Tuning a nanobody against the transcriptional repressor NrdR

How does a binder grip a surface where acidic side chains lie beside oily ones? This site on NrdR, built from helices and a loop, poses that problem: burying nonpolar groups is generally favorable, but charges and backbone groups that lose their water need new partners.

Target sequence: MKCPSCQHNGTRVLDSRPVDDGKSIRRRRECESCHYRFTTFEKVEETPLIVVKKEGVREEFSREKMLRGLIKACEKRPVSLKTLEDMCFDIEKELRNQGCSEVKSELVGEMVMDRLAKIDEVAYVRFASVYRQFKDINVFIDELKDLIKKER

Starting nanobody sequence: DVQLVESGGGSVQAGGSLRLSCAASGKLSSIKLLGWFRQAPGKEREGVAAGSRLFDSTYYADSVKGRFTVSLDNAENTVYLQMNSLKPEDTALYYCAAIKKYSAFPLRPEEVDYWGQGTQVTVSS

Modelled complex:
Amino acid sequence: MKCPSCQHNGTRVLDSRPVDDGKSIRRRRECESCHYRFTTFEKVEETPLIVVKKEGVREEFSREKMLRGLIKACEKRPVSLKTLEDMCFDIEKELRNQGCSEVKSELVGEMVMDRLAKIDEVAYVRFASVYRQFKDINVFIDELKDLIKKER
Amino acid sequence: DVQLVESGGGSVQAGGSLRLSCAASGKLSSIKLLGWFRQAPGKEREGVAAGSRLFDSTYYADSVKGRFTVSLDNAENTVYLQMNSLKPEDTALYYCAAIKKYSAFPLRPEEVDYWGQGTQVTVSS
Repeated sequence: MKCPSCQHNGTRVLDSRPVDDGKSIRRRRECESCHYRFTTFEKVEETPLIVVKKEGVREEFSREKMLRGLIKACEKRPVSLKTLEDMCFDIEKELRNQGCSEVKSELVGEMVMDRLAKIDEVAYVRFASVYRQFKDINVFIDELKDLIKKER
Repeated sequence: DVQLVESGGGSVQAGGSLRLSCAASGKLSSIKLLGWFRQAPGKEREGVAAGSRLFDSTYYADSVKGRFTVSLDNAENTVYLQMNSLKPEDTALYYCAAIKKYSAFPLRPEEVDYWGQGTQVTVSS
């Protein structure tokens, strides 16, 4: 590693410890040439996940933005915040595991809809009605029939 | 319990067009996507195009964007692939696929729940 003071390529680690709930490793380093001491942090690199909207507009995927939308859709429904947080985490995890750096906003909406249908049918209908990209009401009705059977 | 039957394959010269059809039958209420994969000789099966049964969303591999169009007729439970401006590298065995969950495109073969038998498309130079 290059020394930030003298630009020498060579440092030694004096101390290492996990920080930030184990998400990062804090290291104290000393330059082998000028003996300047400095701190580095090691963390898992996460590339931004980009959501591409229908108009071609690109924005970074935000789990918090998705959660806020779900809380609003589930207002006055018997759906816990924990359930919605877990859904957002699982959707982000699945998207990242597919190895794609960009995803269509339609896919994200479809993944939300699919999971919400299994959690609360009224919240699902509320979300679906705002989504407005419905092309076939008969397929939607069939999905609701399956959802109602499972809740029994 | 889902059956998929492809048709419409054949031979065509480069620059030509073909239209594939896949009739789906059986228990379709759990199927989210209907689409097409292809396998060229010596290569792995790859996702080509798919459409959502519930929404108006369509998905394409980069290699076919602008040339291929997927469409669904839910009344007939049929998915179509219109293939225009065909190239010799489009030569492959084309499979209809039914998928129970939404995933980012290109879809992997492991994500497909039901396969058709395949229909051959041959594009000569």

All structures and effects here are computed, and none is confirmed by experiment. Residues are numbered sequentially along each chain, not by an antibody scheme. Each variant carries a mutation in the nanobody and is compared with the parent, the best design so far.

1. The binder's F105, in the CDR3 loop, has no steady contact with the target, so what does F105L do? It is predicted to strengthen binding, and this variant becomes the parent. L105 and its neighbor A104 now rest against target C100, while binder Y59 loses its packing on target K104 and its hydrogen bond to E110. The smaller, flexible leucine may fit where the ring does not.

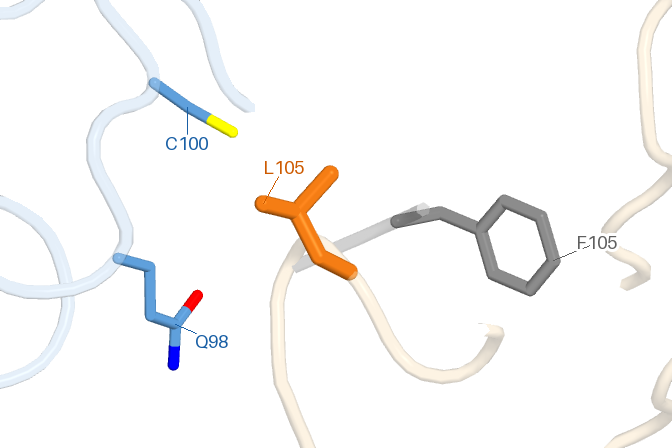
F105L near target Q98 and C100, with the old side chain gray, the new one orange and target residues blue. Here and below, any dashes link polar atoms that lie close in one sampled model; the description keeps to bonds found in a majority of the models.

2. In CDR2, binder S57 hydrogen-bonds to target E110. What happens when S57G removes its side chain? Computed binding goes down sharply, and the variant has no reliable placement on the target. Losing the hydroxyl and loosening the backbone could both contribute.

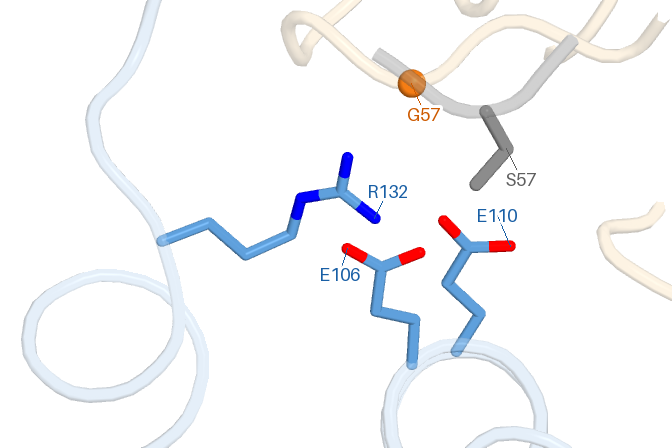
S57G with target E106, E110 and R132.

3. In CDR1, binder K32 forms salt bridges with target D114 and E143. How does the aromatic replacement K32Y fare? It is predicted to be very damaging. No dependable binding geometry emerges, but a bulky, neutral ring is probably a poor substitute for a positive charge between carboxylates.

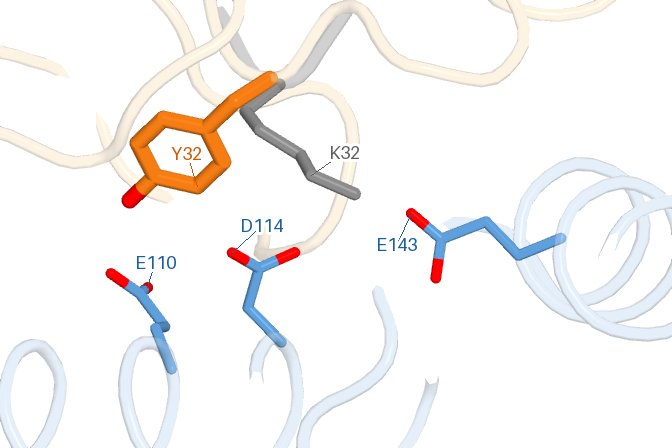
K32Y laid onto the parent's pose, with target E110, D114 and E143.

4. The binder's K101, in CDR3, forms a salt bridge with target E94. What follows from K101V? The predicted effect is negative, and the new contacts are uncertain. Valine is short and uncharged, so the missing ion pair is a likely cause.

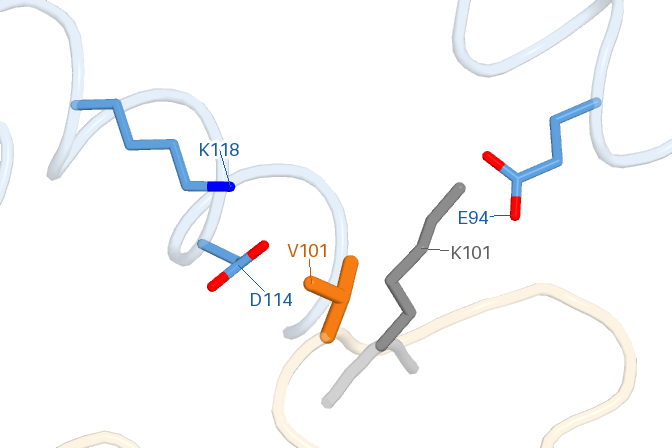
K101V with target E94, D114 and K118.

5. What if binder K32, still paired with target D114 and E143, takes a small polar side chain through K32N? The modelled interaction gets much weaker, leaving no trustworthy pose. Asparagine can donate hydrogen bonds, but these apparently cannot replace lysine's charge and reach.

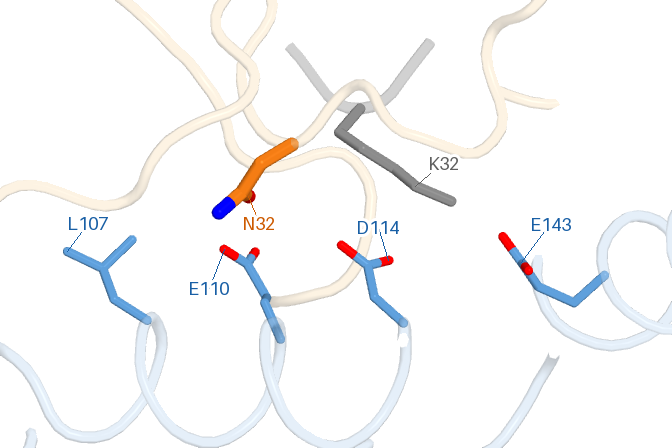
K32N with target L107, E110, D114 and E143.

6. In the parent, binder Y59 only grazes target L107 and E110. What does shrinking it with Y59S do? It is predicted to weaken binding greatly, and the pose becomes uncertain. Such light contacts do not explain the loss; perhaps the ring supports the shape of CDR2.

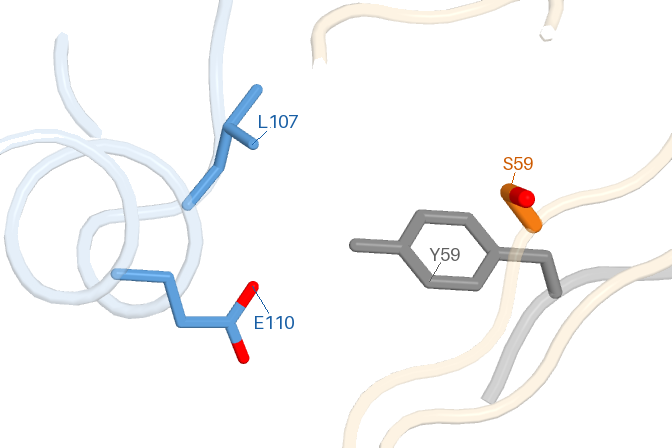
Y59S with target L107 and E110.

7. Binder L105 lies against target C100. How does the complex respond to L105G? Computed binding falls steeply, with no convincing arrangement of the partners. Since leucine outperforms both phenylalanine and glycine, this position seems to suit a medium-sized nonpolar side chain, though glycine may also make CDR3 too mobile.

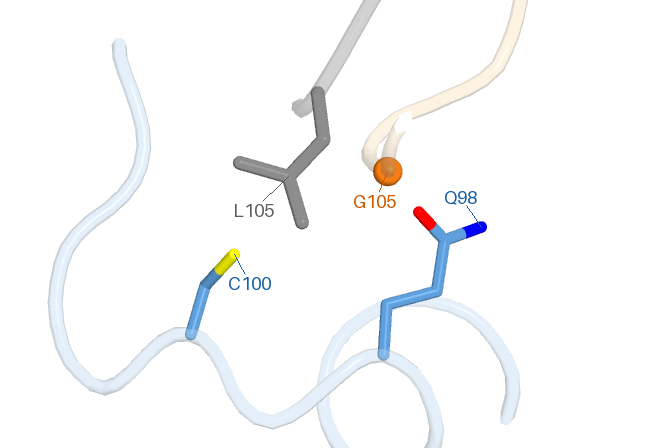
L105G with target Q98 and C100.

8. Binder F55, in CDR2, nestles among target E110, M113, Y131 and F134. What comes of F55Q? The predicted effect is strongly negative. Glutamine's contacts cannot be assigned reliably, but its polar amide is presumably ill suited to these largely hydrophobic surroundings.

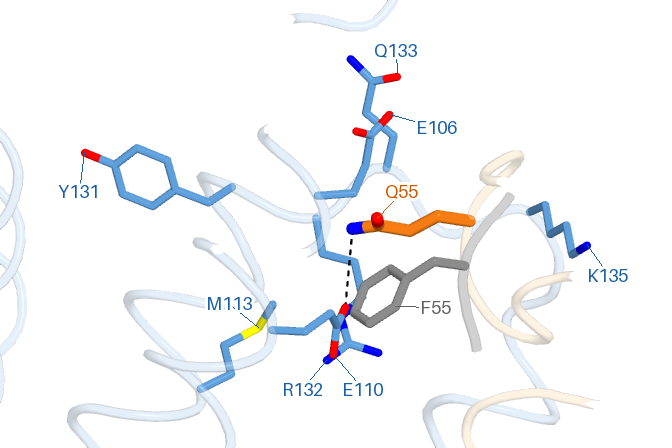
F55Q with target residues including E110, M113 and Y131.

9. Returning to binder K101 and its salt bridge with target E94, how does the polar option K101N compare with the parent? It is predicted to be highly damaging and yields no well-defined complex. Both asparagine and valine give up length and charge, suggesting that one or both of these properties matter here.

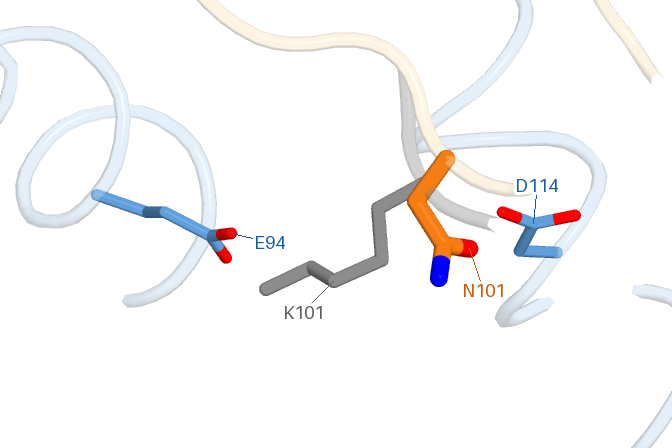
K101N with target E94 and D114.

10. Binder S103, in CDR3, brushes target Q98 and L107. What is the effect of adding a methyl group with S103T? The modelled interaction becomes far weaker, and its geometry is unclear. Serine's contacts offer little explanation, although threonine's branching might disturb the loop's conformation.

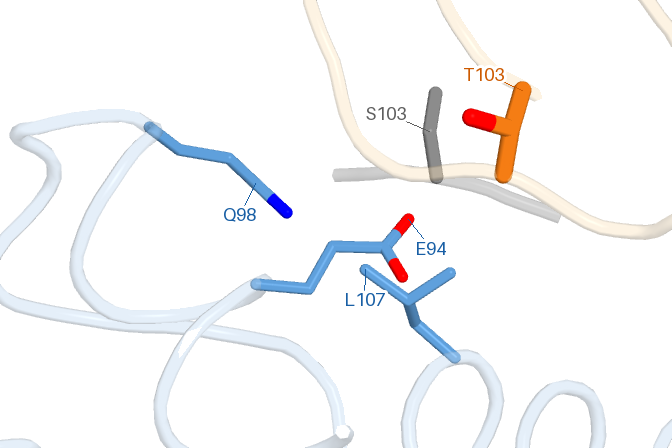
S103T with target E94, Q98 and L107.

11. What if F55S puts a small hydroxyl side chain where the binder's ring meets target E110, M113, Y131 and F134? Computed binding goes down a long way, and no credible pose is found. Serine probably leaves the ring's space unfilled and, like glutamine, supplies too little nonpolar surface.

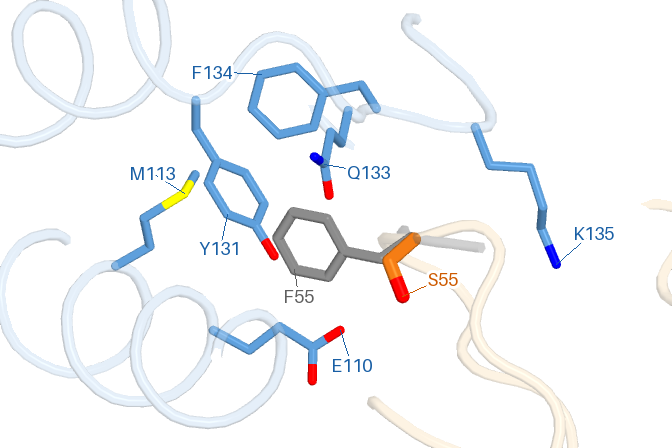
F55S laid onto the parent's pose, with target residues including M113, Y131 and F134.

12. Binder P106, in CDR3, makes no consistent contact with the target. Where does P106R lead? It is predicted to be advantageous and joins F105L in the new parent. R106 hydrogen-bonds to target Q98, and the nanobody shifts. Binder K27 gains a salt bridge to target D146 as binder S29 loses its hydrogen bond there. Binder K32 gives up its bridge to target D114 and leans on E143, while binder F55 trades packing on target E110 for R132. A positive charge plausibly suits this acidic surface, but removing proline's constraint may also help.

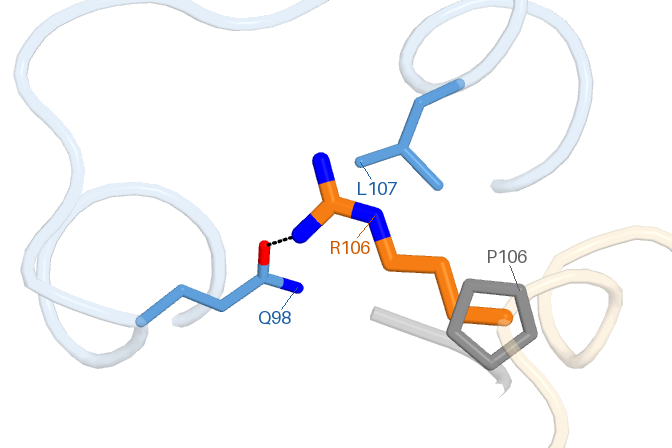
P106R with target Q98 and L107.

13. Binder K32 now lies against target E143 and forms a salt bridge with it. What does K32R, which keeps the charge, do? It is predicted to weaken binding severely, with no reliable contacts to inspect. Because tyrosine, asparagine and arginine all fare poorly, the position seems to need lysine's slender shape as well as its charge.

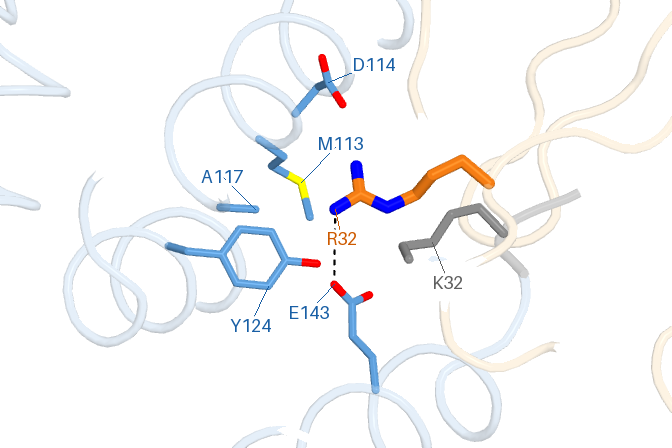
K32R with target residues including D114, Y124 and E143.

14. In CDR2, binder L54 touches target F134 and F140, and its backbone hydrogen-bonds to that of target K135. How does the isomer swap L54I turn out? Computed binding goes up greatly, and the mutation is kept. I54 retains those contacts and adds packing on target V139 and a backbone hydrogen bond with D136. Binder S29 regains its bond to target D146, and binder F55 reaches target A128. Meanwhile, binder K27 and Y102 lose their polar links to target D146 and E143, respectively. Branching nearer the backbone may seat CDR2 more snugly along the target's loop.

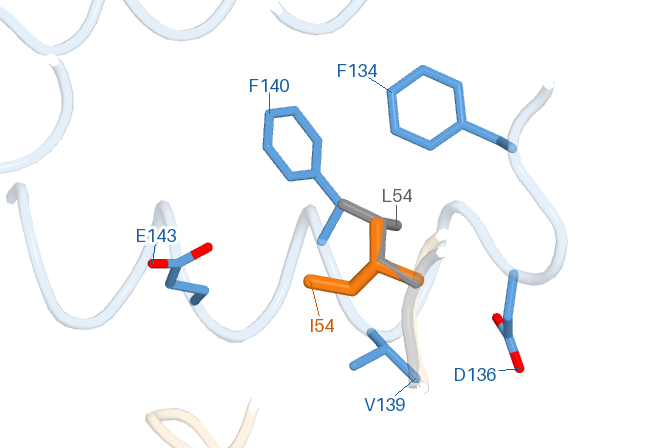
L54I with target F134, D136, V139, F140 and E143.

15. Binder F55 now sits among target M113, A128, Y131, R132 and F134. What happens when F55Y adds a hydroxyl to the ring? The modelled interaction gets much weaker, so the parent stays. No secure pose shows why, but the hydroxyl may be crowded or buried without a partner. All three replacements tried here introduce polarity, suggesting a need for a nonpolar group.

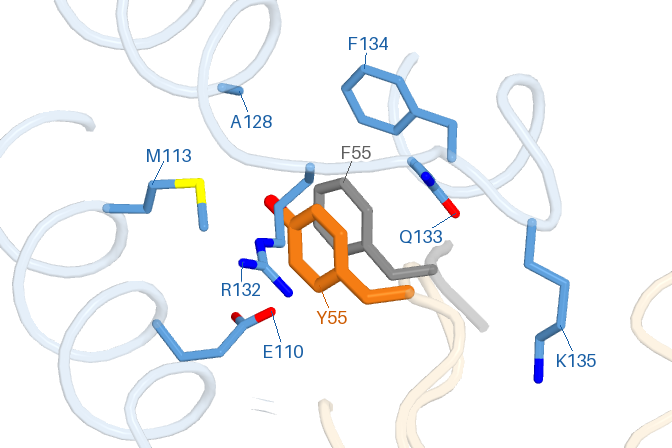
F55Y with target residues including M113, A128, R132 and F134.

The best design combines L54I, F105L and P106R. Its interface is modelled with confidence, and it is predicted to bind much more strongly than the starting nanobody.

Final sequence: DVQLVESGGGSVQAGGSLRLSCAASGKLSSIKLLGWFRQAPGKEREGVAAGSRIFDSTYYADSVKGRFTVSLDNAENTVYLQMNSLKPEDTALYYCAAIKKYSALRLRPEEVDYWGQGTQVTVSS

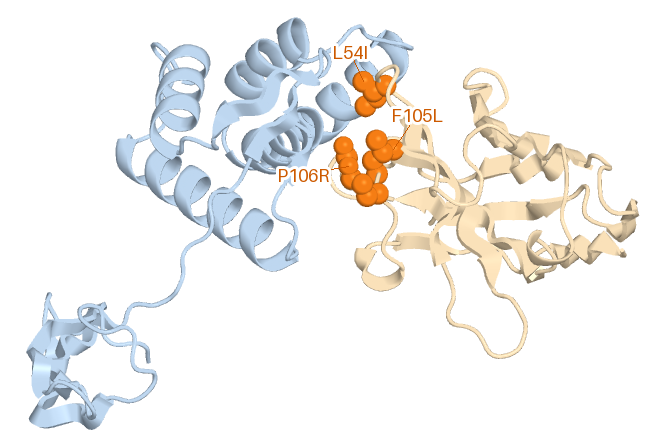
The final complex, with the target pale blue, the binder pale orange and side chains that differ from the start as orange spheres.

What, then, does NrdR want from a binder? The predictions favor a hydrophobic anchor in CDR2. Binder I54 meets target F134, V139 and F140 while pairing its backbone with K135 and D136, and binder F55 places an unsubstituted ring among target M113, A128, Y131 and F134. Nearby, they favor keeping the binder's Y59 and S57, the latter now hydrogen-bonded to target R132.

Around that anchor, they favor positive side chains facing acidic ones: binder K32 pairs with target E143, and binder R106 ends up paired with target E110. CDR3 has changed partners along the way, so explanations drawn from earlier poses are tentative. In the final model, binder K101, Y102 and S103 gather around target D114, while binder L105, favored earlier, no longer has a clear contact.

The changes to avoid, according to the predictions, are polar groups at binder position 55, replacements for lysine at 32, short neutral residues at 101, glycine at 57 or 105, serine at 59 and threonine at 103.